Nanobody variants against a helix-turn-helix DNA binding domain protein

The surface covered here is a helical face of the target, a helix-turn-helix DNA binding domain protein, where greasy side chains sit among charged and polar ones. The binder is a nanobody that reaches this face mainly with its three variable loops, CDR1, CDR2 and CDR3. Both the complexes and the verdicts on binding are computed, read from modelled structures and how well their interfaces rate; nothing here is measured. Residues are numbered sequentially along each chain shown.

Target sequence: MMNDILKEIMTELDKLWNAEIDKAESTCDAGTFEVSRNHSSRAHGIHLAEQIVRTAFFKRGYVVSDE

Starting nanobody sequence: QVQLQESGGGLVQAGGSLRLSCAASERTYSIATMGWFRQGPGKEREFAAAILLIFGTTYYADSVKGRFTISRDNDKNTVYLQMNSLKPDDTAVYYCAASEYLIEDGELTEEMVNYWGQGTQVTVSS

Modelled complex:
């Protein structure tokens, strides 16, 4: 139950991260570097959120299993 | 799978300096914290220093505060431990450690560590 919830949260965050990385790459290729940097910054923020979630679950005795 | 490769260990005189390096085999964003533990002769492995990779916040054991500095390369998967004013009591095998968890209580615990290096010997002679 809690491990399933953790996995679901991490999966959704990974989807958001991938979307931001794809946008950062496409806008960099198009030469709109300020927009590309904004997407990269959002991707970094998503990874921070993942670290926070992992840590919170670890403190309660739950860990992410390797997918 | 992340692999950690340490370098920079060796023999040094008391009062001297040494810089350890630890390179992760691949960039992975799941690693939140990197740091160093050490194990002296006949002692248990103990926390020495850690750095939060996103924030750059550093944490040190009391026994090394003011003498050791941990840092990271912003563009690479490498952390460094600069060890100054070395004492014979600093003689130990130093292990690089990587954790998927953030430090919230002042130190990295062994329970939090997901990946260990093989260790590098540091010997401080008097």
């Amino acid at each position: 139950m809690m491990n399933d919830i953790l996995k679901e949260i991490m999966t959704e965050l990974d989807k958001l991260w991938n979307a931001e990385i794809d946008k950062a790459e496409s806008t960099c290729d198009a030469g709109t570097f300020e927009v590309s940097r904004n997407h990269s910054s959002r991707a970094h923020g998503i990874h921070l959120a993942e670290q926070i979630v992992r840590t919170a679950f670890f403190k309660r005795g739950y860990v992410v299993s390797d997918e | 799978q992340v692999q950690l490769q340490e370098s920079g260990g060796g023999l040094v005189q008391a009062g001297g300096s040494l810089r350890l390096s630890c390179a992760a085999s691949e960039r992975t964003y799941s690693i939140a914290t990197m740091g160093w533990f050490r194990q002296g002769p006949g002692k248990e492995r103990e926390f020495a220093a850690a750095i939060l990779l996103i924030f750059g916040t550093t944490y040190y054991a009391d026994s090394v505060k003011g003498r050791f500095t941990i840092s990271r390369d912003n563009d690479k998967n490498t952390v460094y431990l600069q060890m100054n004013s070395l004492k014979p009591d600093d003689t130990a095998v130093y292990y690089c450690a990587a954790s998927e968890y953030l430090i919230e209580d002042g130190e990295l615990t062994e329970e939090m560590v997901n990946y260990w290096g093989q260790g590098t010997q540091v010997t401080v002679s008097s």

In the starting model, the binder's CDR3 does much of the work. Its Glu100 forms a salt bridge with target Arg54, and its Glu104 forms another with target Lys59. Between them, Tyr101 lies against target Arg54 and Phe58, while Leu102 packs on target Gln51 and Ile52 and hydrogen-bonds through its backbone to target Thr55. Met112 adds contact with target Phe58. From CDR1, Tyr29 touches target His47 and Ala32 touches target Gln51; from CDR2, Ile54 and Phe55 rest on target Leu48. This is the first parent sequence.

The first variant carries asparagine in place of Ser30, in CDR1. The mutation is predicted to be neutral, and the parent sequence stays. Ser30 has only a slight contact with target Arg54, and the model gives no reliable placement for the asparagine. With so little contact at stake, a small polar swap probably has little to disturb.

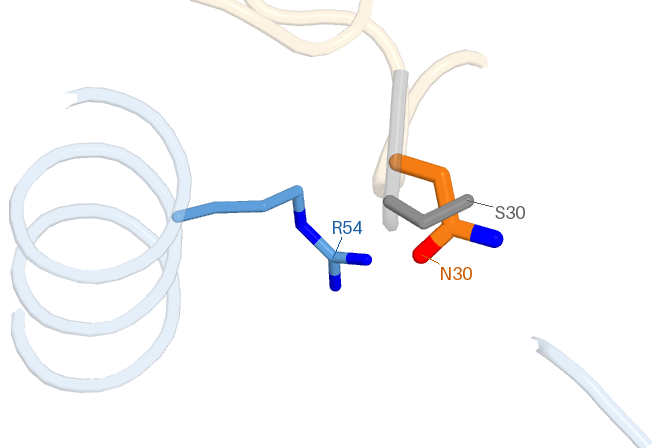
Asparagine (orange) in place of the binder's Ser30 (gray), with target Arg54 in blue. Each close-up shows one of several predicted models, with close polar atoms joined by dashes; the text counts only contacts that most of the models share.

The next variant has threonine in place of Ala32 in CDR1 and tryptophan in place of Tyr101 in CDR3. Predicted affinity falls, and the parent sequence is kept. Ala32 packs on target Gln51, and Tyr101 on target Arg54 and Phe58; neither replacement is placed with confidence. Both new side chains are larger, so crowding is a possible cause, but the pair cannot be separated.

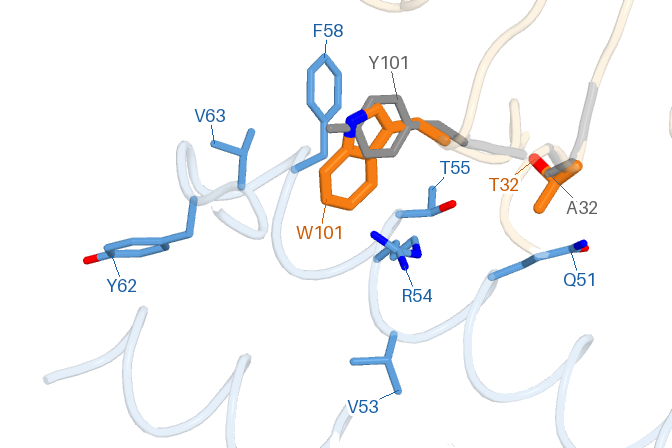
Tryptophan in place of Tyr101 and threonine in place of Ala32, laid onto the earlier design's pose, near target Gln51, Arg54, Thr55 and Phe58.

Asparagine in place of Glu100 and aspartate in place of Glu111, both in CDR3, make up the following variant. Together they are expected to leave binding about the same, and the parent sequence does not change. Glu100 has a salt bridge with target Arg54 that asparagine, being uncharged, cannot make, while Glu111 only grazes target Phe58. The new contacts cannot be read reliably; the level result suggests that this salt bridge contributes little overall, unless the second mutation compensates.

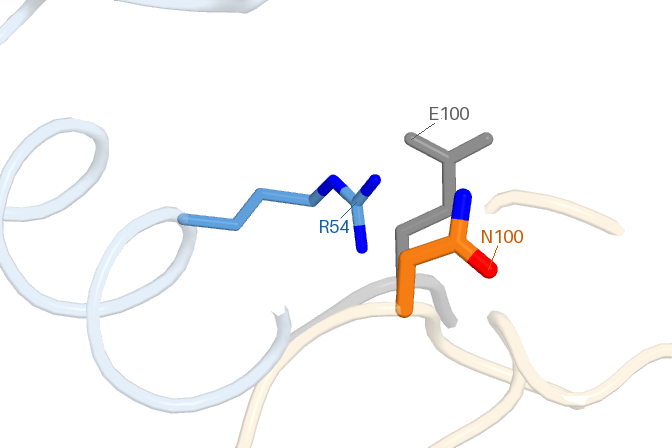
Asparagine in place of the binder's Glu100, with target Arg54.

Now glutamine stands in place of Leu102 and threonine in place of Glu104, again in CDR3. This variant is expected to be a weaker binder and is set aside. Leu102 packs on target Gln51 and Ile52, and Glu104 pairs its negative charge with target Lys59. The replacements have no trustworthy pose, but one costs a greasy side chain and the other a charge, and either loss could matter.

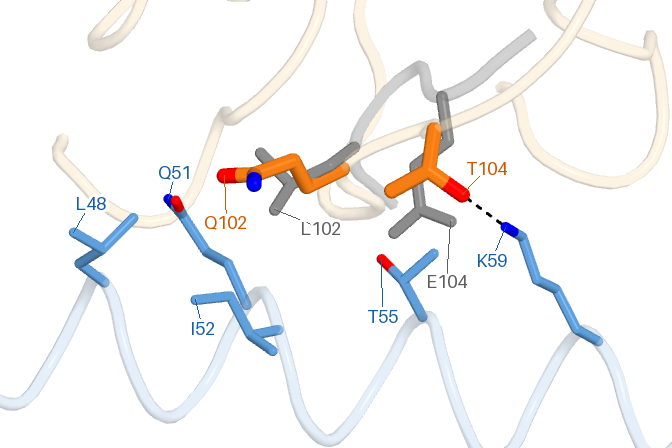
Glutamine in place of Leu102 and threonine in place of Glu104, with target Leu48, Gln51, Ile52, Thr55 and Lys59.

A triple variant has leucine in place of Tyr29, tryptophan in place of Tyr101 and arginine in place of Glu104. The combination is predicted to diminish binding, so the parent sequence carries on. Tyr29 packs on target His47, Tyr101 on target Arg54 and Phe58, and Glu104 holds its salt bridge with target Lys59. None of the new side chains is confidently placed. Arginine would set positive charge against positive charge at Lys59, a likely penalty, though its share of the drop is unknown.

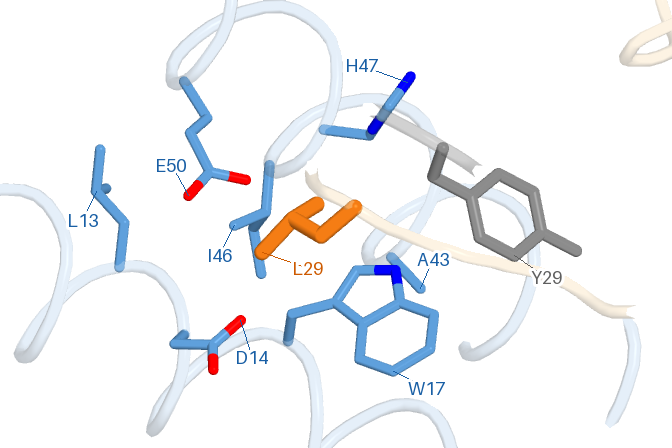
Leucine in place of the binder's Tyr29, near target Trp17, Ile46, His47 and Glu50.

Phenylalanine in place of Leu102 comes together with lysine in place of Glu111. Predicted affinity falls here too, and the parent sequence stands. Leu102 is the residue on target Gln51 and Ile52; Glu111 has only a faint contact with target Phe58. Phenylalanine keeps the greasy character but is bulkier, so size may be the trouble at 102. The model does not show its contacts clearly, and the lysine may share the blame.

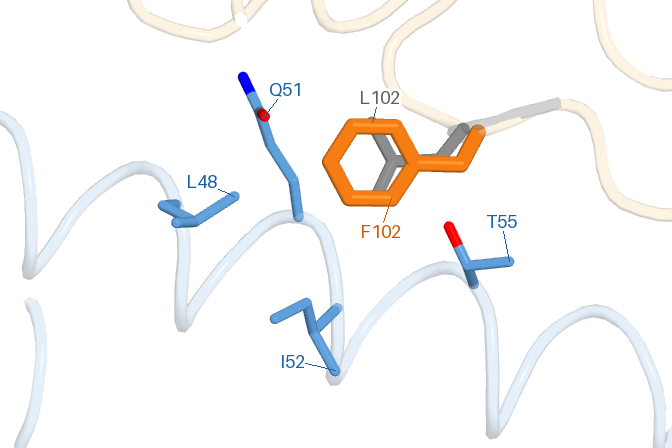
Phenylalanine in place of the binder's Leu102, with target Leu48, Gln51, Ile52 and Thr55.

Another triple variant has arginine in place of Ser30, lysine in place of Ala32 and phenylalanine in place of Tyr101. It is predicted to be deleterious, and the parent sequence is retained. Ser30 lies lightly near target Arg54, Ala32 packs on target Gln51, and Tyr101 covers target Arg54 and Phe58. No new contact can be read with confidence. Two added positive charges close to Arg54 could repel it, but the three mutations are not told apart.

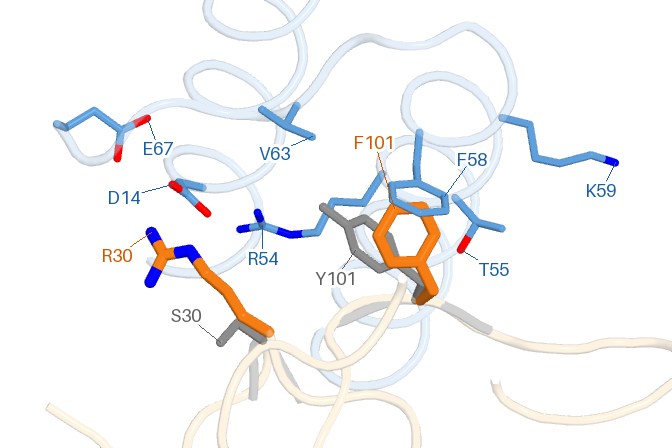
Arginine in place of Ser30 and phenylalanine in place of Tyr101, laid onto the earlier design's pose, near target Arg54, Thr55, Phe58 and Lys59.

Leucine in place of Ala32 is tested alone. The variant is expected to be a weaker binder, and the parent sequence remains. Since this is a single mutation, the drop belongs to position 32. Alanine sits snugly on target Gln51, and a leucine there, whose pose is uncertain, is probably too large for the space.

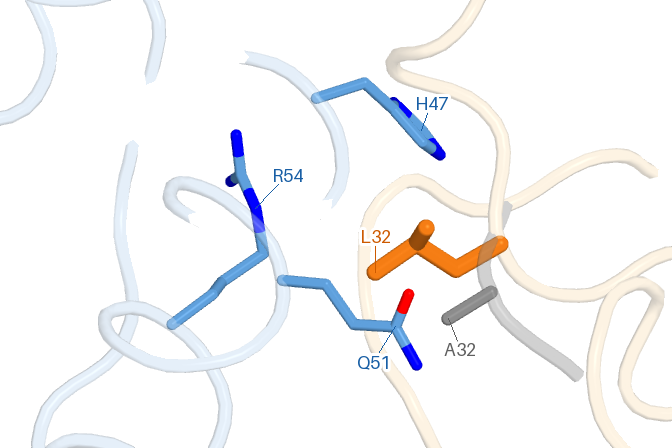
Leucine in place of the binder's Ala32, with target His47, Gln51 and Arg54.

Threonine then takes the place of both Tyr101 and Leu102. Predicted affinity falls, and the parent sequence is unchanged. These neighbors cover target Arg54, Phe58, Gln51 and Ile52. Threonine is smaller than either and more polar than leucine, so greasy contact is probably lost, although the modelled pose is too unsure to show it.

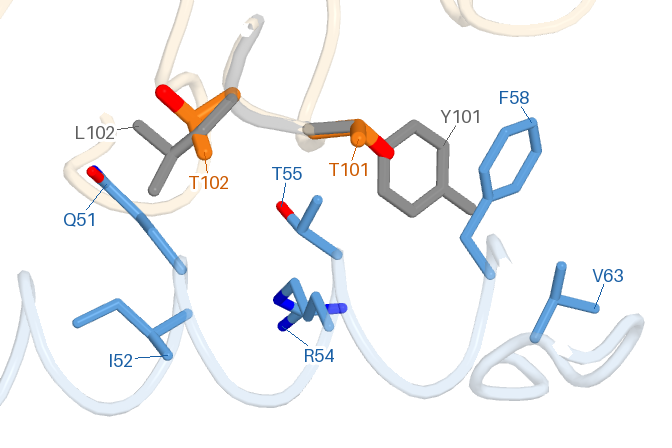
Threonine in place of Leu102 and of Tyr101, laid onto the earlier design's pose, near target Gln51, Ile52, Arg54, Thr55 and Phe58.

The following variant combines arginine in place of Thr28, asparagine in place of Ser30 and methionine in place of Leu102. The set is predicted to boost binding, and it becomes the new parent sequence. Thr28 had no steady contact; Arg28 now lightly touches target Trp17 and His47. Asn30 hydrogen-bonds through its side chain to the backbone of target His47 and to target Glu50 and Gln51. Met102 keeps the contacts of leucine and adds target Leu48. Phe55 gives up its packing on Leu48, and Glu104 its packing on Thr55. The new polar contacts in CDR1 may explain the gain, yet asparagine alone was neutral earlier, so the credit stays with the set.

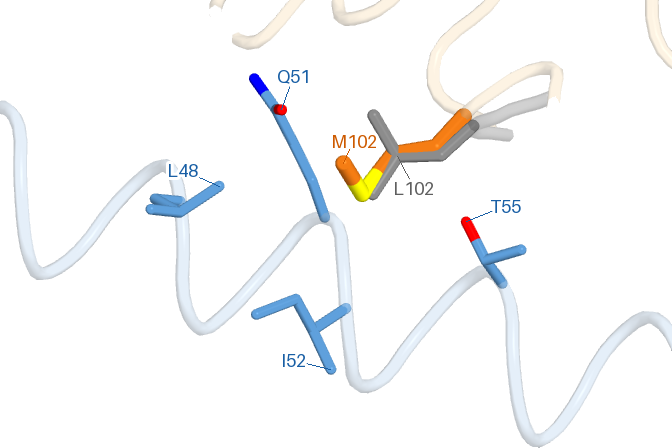
Methionine in place of the binder's Leu102, with target Leu48, Gln51, Ile52 and Thr55.

From this parent, serine goes in place of Arg28 and arginine in place of Asn30. Predicted affinity falls, and the parent sequence holds. Arg28 has only light contacts, whereas Asn30 has its hydrogen bonds to target His47, Glu50 and Gln51. The replacements have no dependable pose. Losing that compact polar group for a long charged one may be the cause, but the two mutations came as a pair.

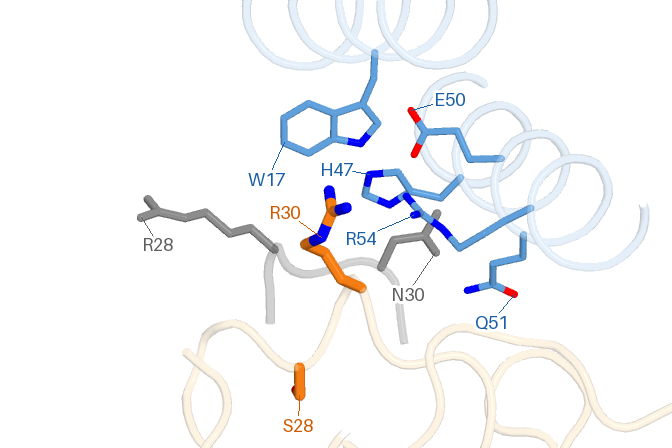
Arginine in place of Asn30 and serine in place of Arg28, near target Trp17, His47, Glu50, Gln51 and Arg54.

Tyrosine in place of Asn30, glutamine in place of Ile31 and methionine in place of Tyr101 form the next variant. It is predicted to be a far weaker binder, and the parent sequence stays. Asn30 brings its hydrogen bonds, Ile31 a slight touch on target Gln51, and Tyr101 its cover over target Arg54 and Phe58. The new contacts are unresolved. Tyrosine is much bulkier than asparagine and may not fit, though no single mutation can be held responsible.

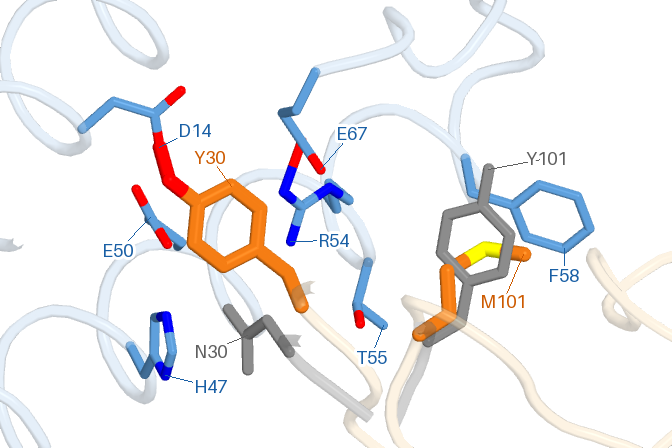
Tyrosine in place of Asn30 and methionine in place of Tyr101, near target His47, Glu50, Arg54, Thr55 and Phe58.

Leucine in place of Glu100 is paired with arginine in place of Tyr115, both in CDR3. Predicted affinity rises, and this variant becomes the parent sequence. Glu100 had a salt bridge with target Arg54; Leu100 gives that up but packs on target Arg54 and Asp66. Tyr115 had no steady contact, while Arg115 forms a salt bridge with Asp66. Tyr29 now also packs on and hydrogen-bonds to Asp66. The new charge pairing is a plausible source of the gain, but the leucine may contribute as much.

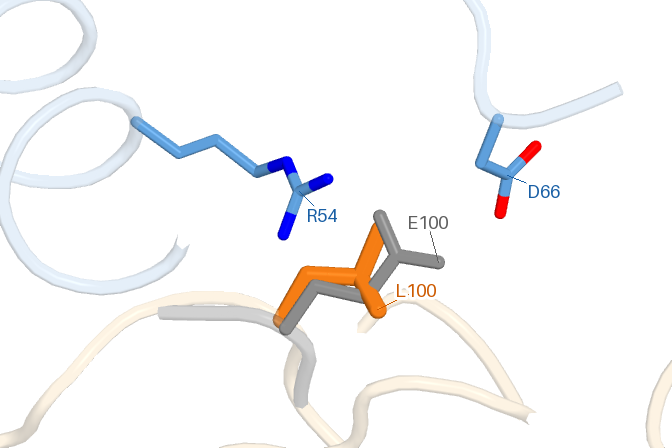
Leucine in place of the binder's Glu100, with target Arg54 and Asp66.

Lysine in place of Ile54, in CDR2, is a single mutation. It is predicted to be strongly deleterious, and the parent sequence is kept. Ile54 packs on target Leu48, a greasy partner. Lysine has no settled pose, and its charge is likely a poor match for that patch.

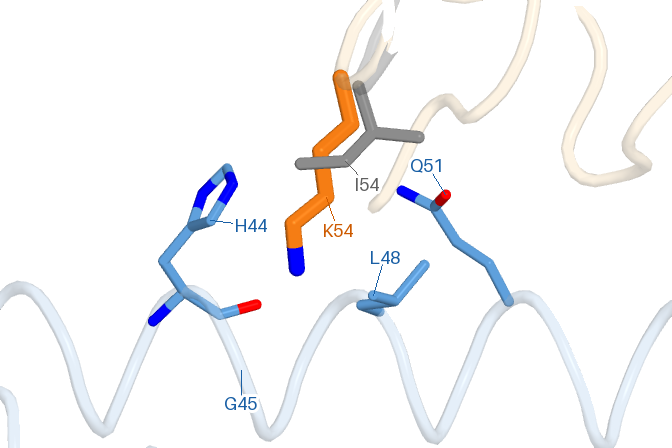
Lysine in place of the binder's Ile54, laid onto the earlier design's pose, with target His44, Gly45, Leu48 and Gln51.

Tyrosine in place of Asn114, in CDR3, is also made alone. The variant is expected to be a weaker binder, so the parent sequence is not replaced. Asn114 only brushes target Asp66, whereas Tyr114 packs on it, and Phe55 regains target Leu48. In exchange, Tyr29 and Leu100 lose their packing on Asp66, and Met102 loses Leu48. The bulky ring probably displaces its neighbors, costing more than it brings.

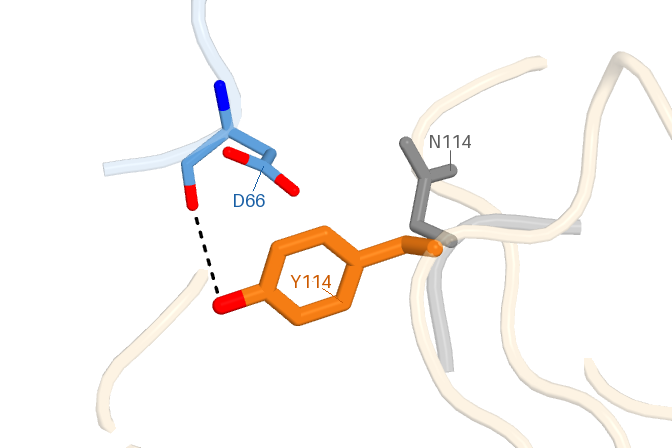
Tyrosine in place of the binder's Asn114, with target Asp66.

Valine in place of Tyr101 is again a single mutation. It is predicted to be beneficial, and the variant becomes the parent sequence. Tyr101 packed on target Arg54 and Phe58; Val101 keeps both and adds Thr55 and Val64. Around it, Ile54 gains target Gln51, Phe55 regains Leu48 and Leu100 reaches Val64, while Met102 lets go of Leu48. A smaller, greasy side chain probably lets the loop settle closer here.

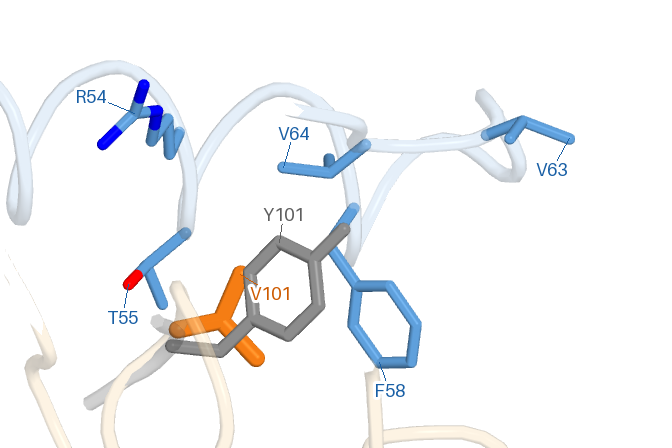
Valine in place of the binder's Tyr101, with target Arg54, Thr55, Phe58, Val63 and Val64.

That variant is the overall best, and it is predicted to bind far better than the starting nanobody. It carries Arg28, Asn30, Leu100, Val101, Met102 and Arg115.

Final nanobody sequence: QVQLQESGGGLVQAGGSLRLSCAASERRYNIATMGWFRQGPGKEREFAAAILLIFGTTYYADSVKGRFTISRDNDKNTVYLQMNSLKPDDTAVYYCAASLVMIEDGELTEEMVNRWGQGTQVTVSS

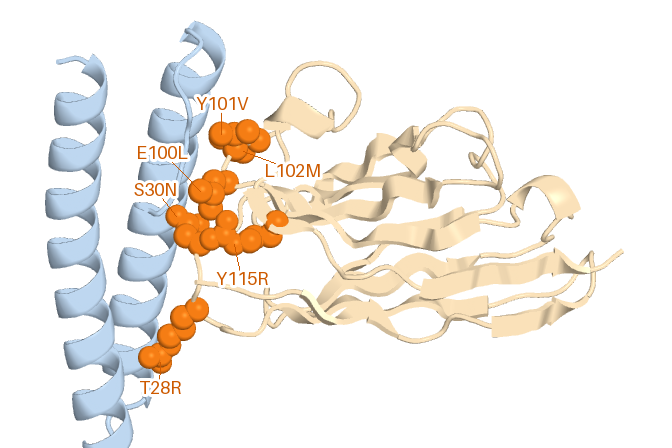
The whole final complex, target pale blue and binder pale orange, with the side chains that differ from the start as orange spheres.

For this target, the predictions favor a compact, greasy center in CDR3 and CDR2. Position 101 does best with valine; tryptophan, phenylalanine, threonine and methionine all appeared in weaker variants, though always alongside other mutations. Position 102 favors leucine or methionine over glutamine, threonine or phenylalanine, with the same doubt. Ile54 should stay greasy, since lysine alone is heavily penalized. Ala32 should stay small, since leucine alone lowers predicted affinity, and Asn114 should not become a bulky tyrosine.

Around that center, the predictions favor charge and polarity matched to the target. In the final model Arg28 pairs with target Glu25, Glu104 with Lys59 and Arg115 with Asp66, and Asn30 hydrogen-bonds with His47, Glu50 and Gln51. Removing or reversing the charge at 104 only accompanied losses, but never alone. The benefits of Arg28, Asn30 and Arg115 likewise come from combinations. At 100, a salt bridge with Arg54 seems dispensable, and leucine is acceptable beside Arg115. What to avoid, on this evidence, is bulk at 32 and 114, charge at 54, and probably positive charge facing Lys59.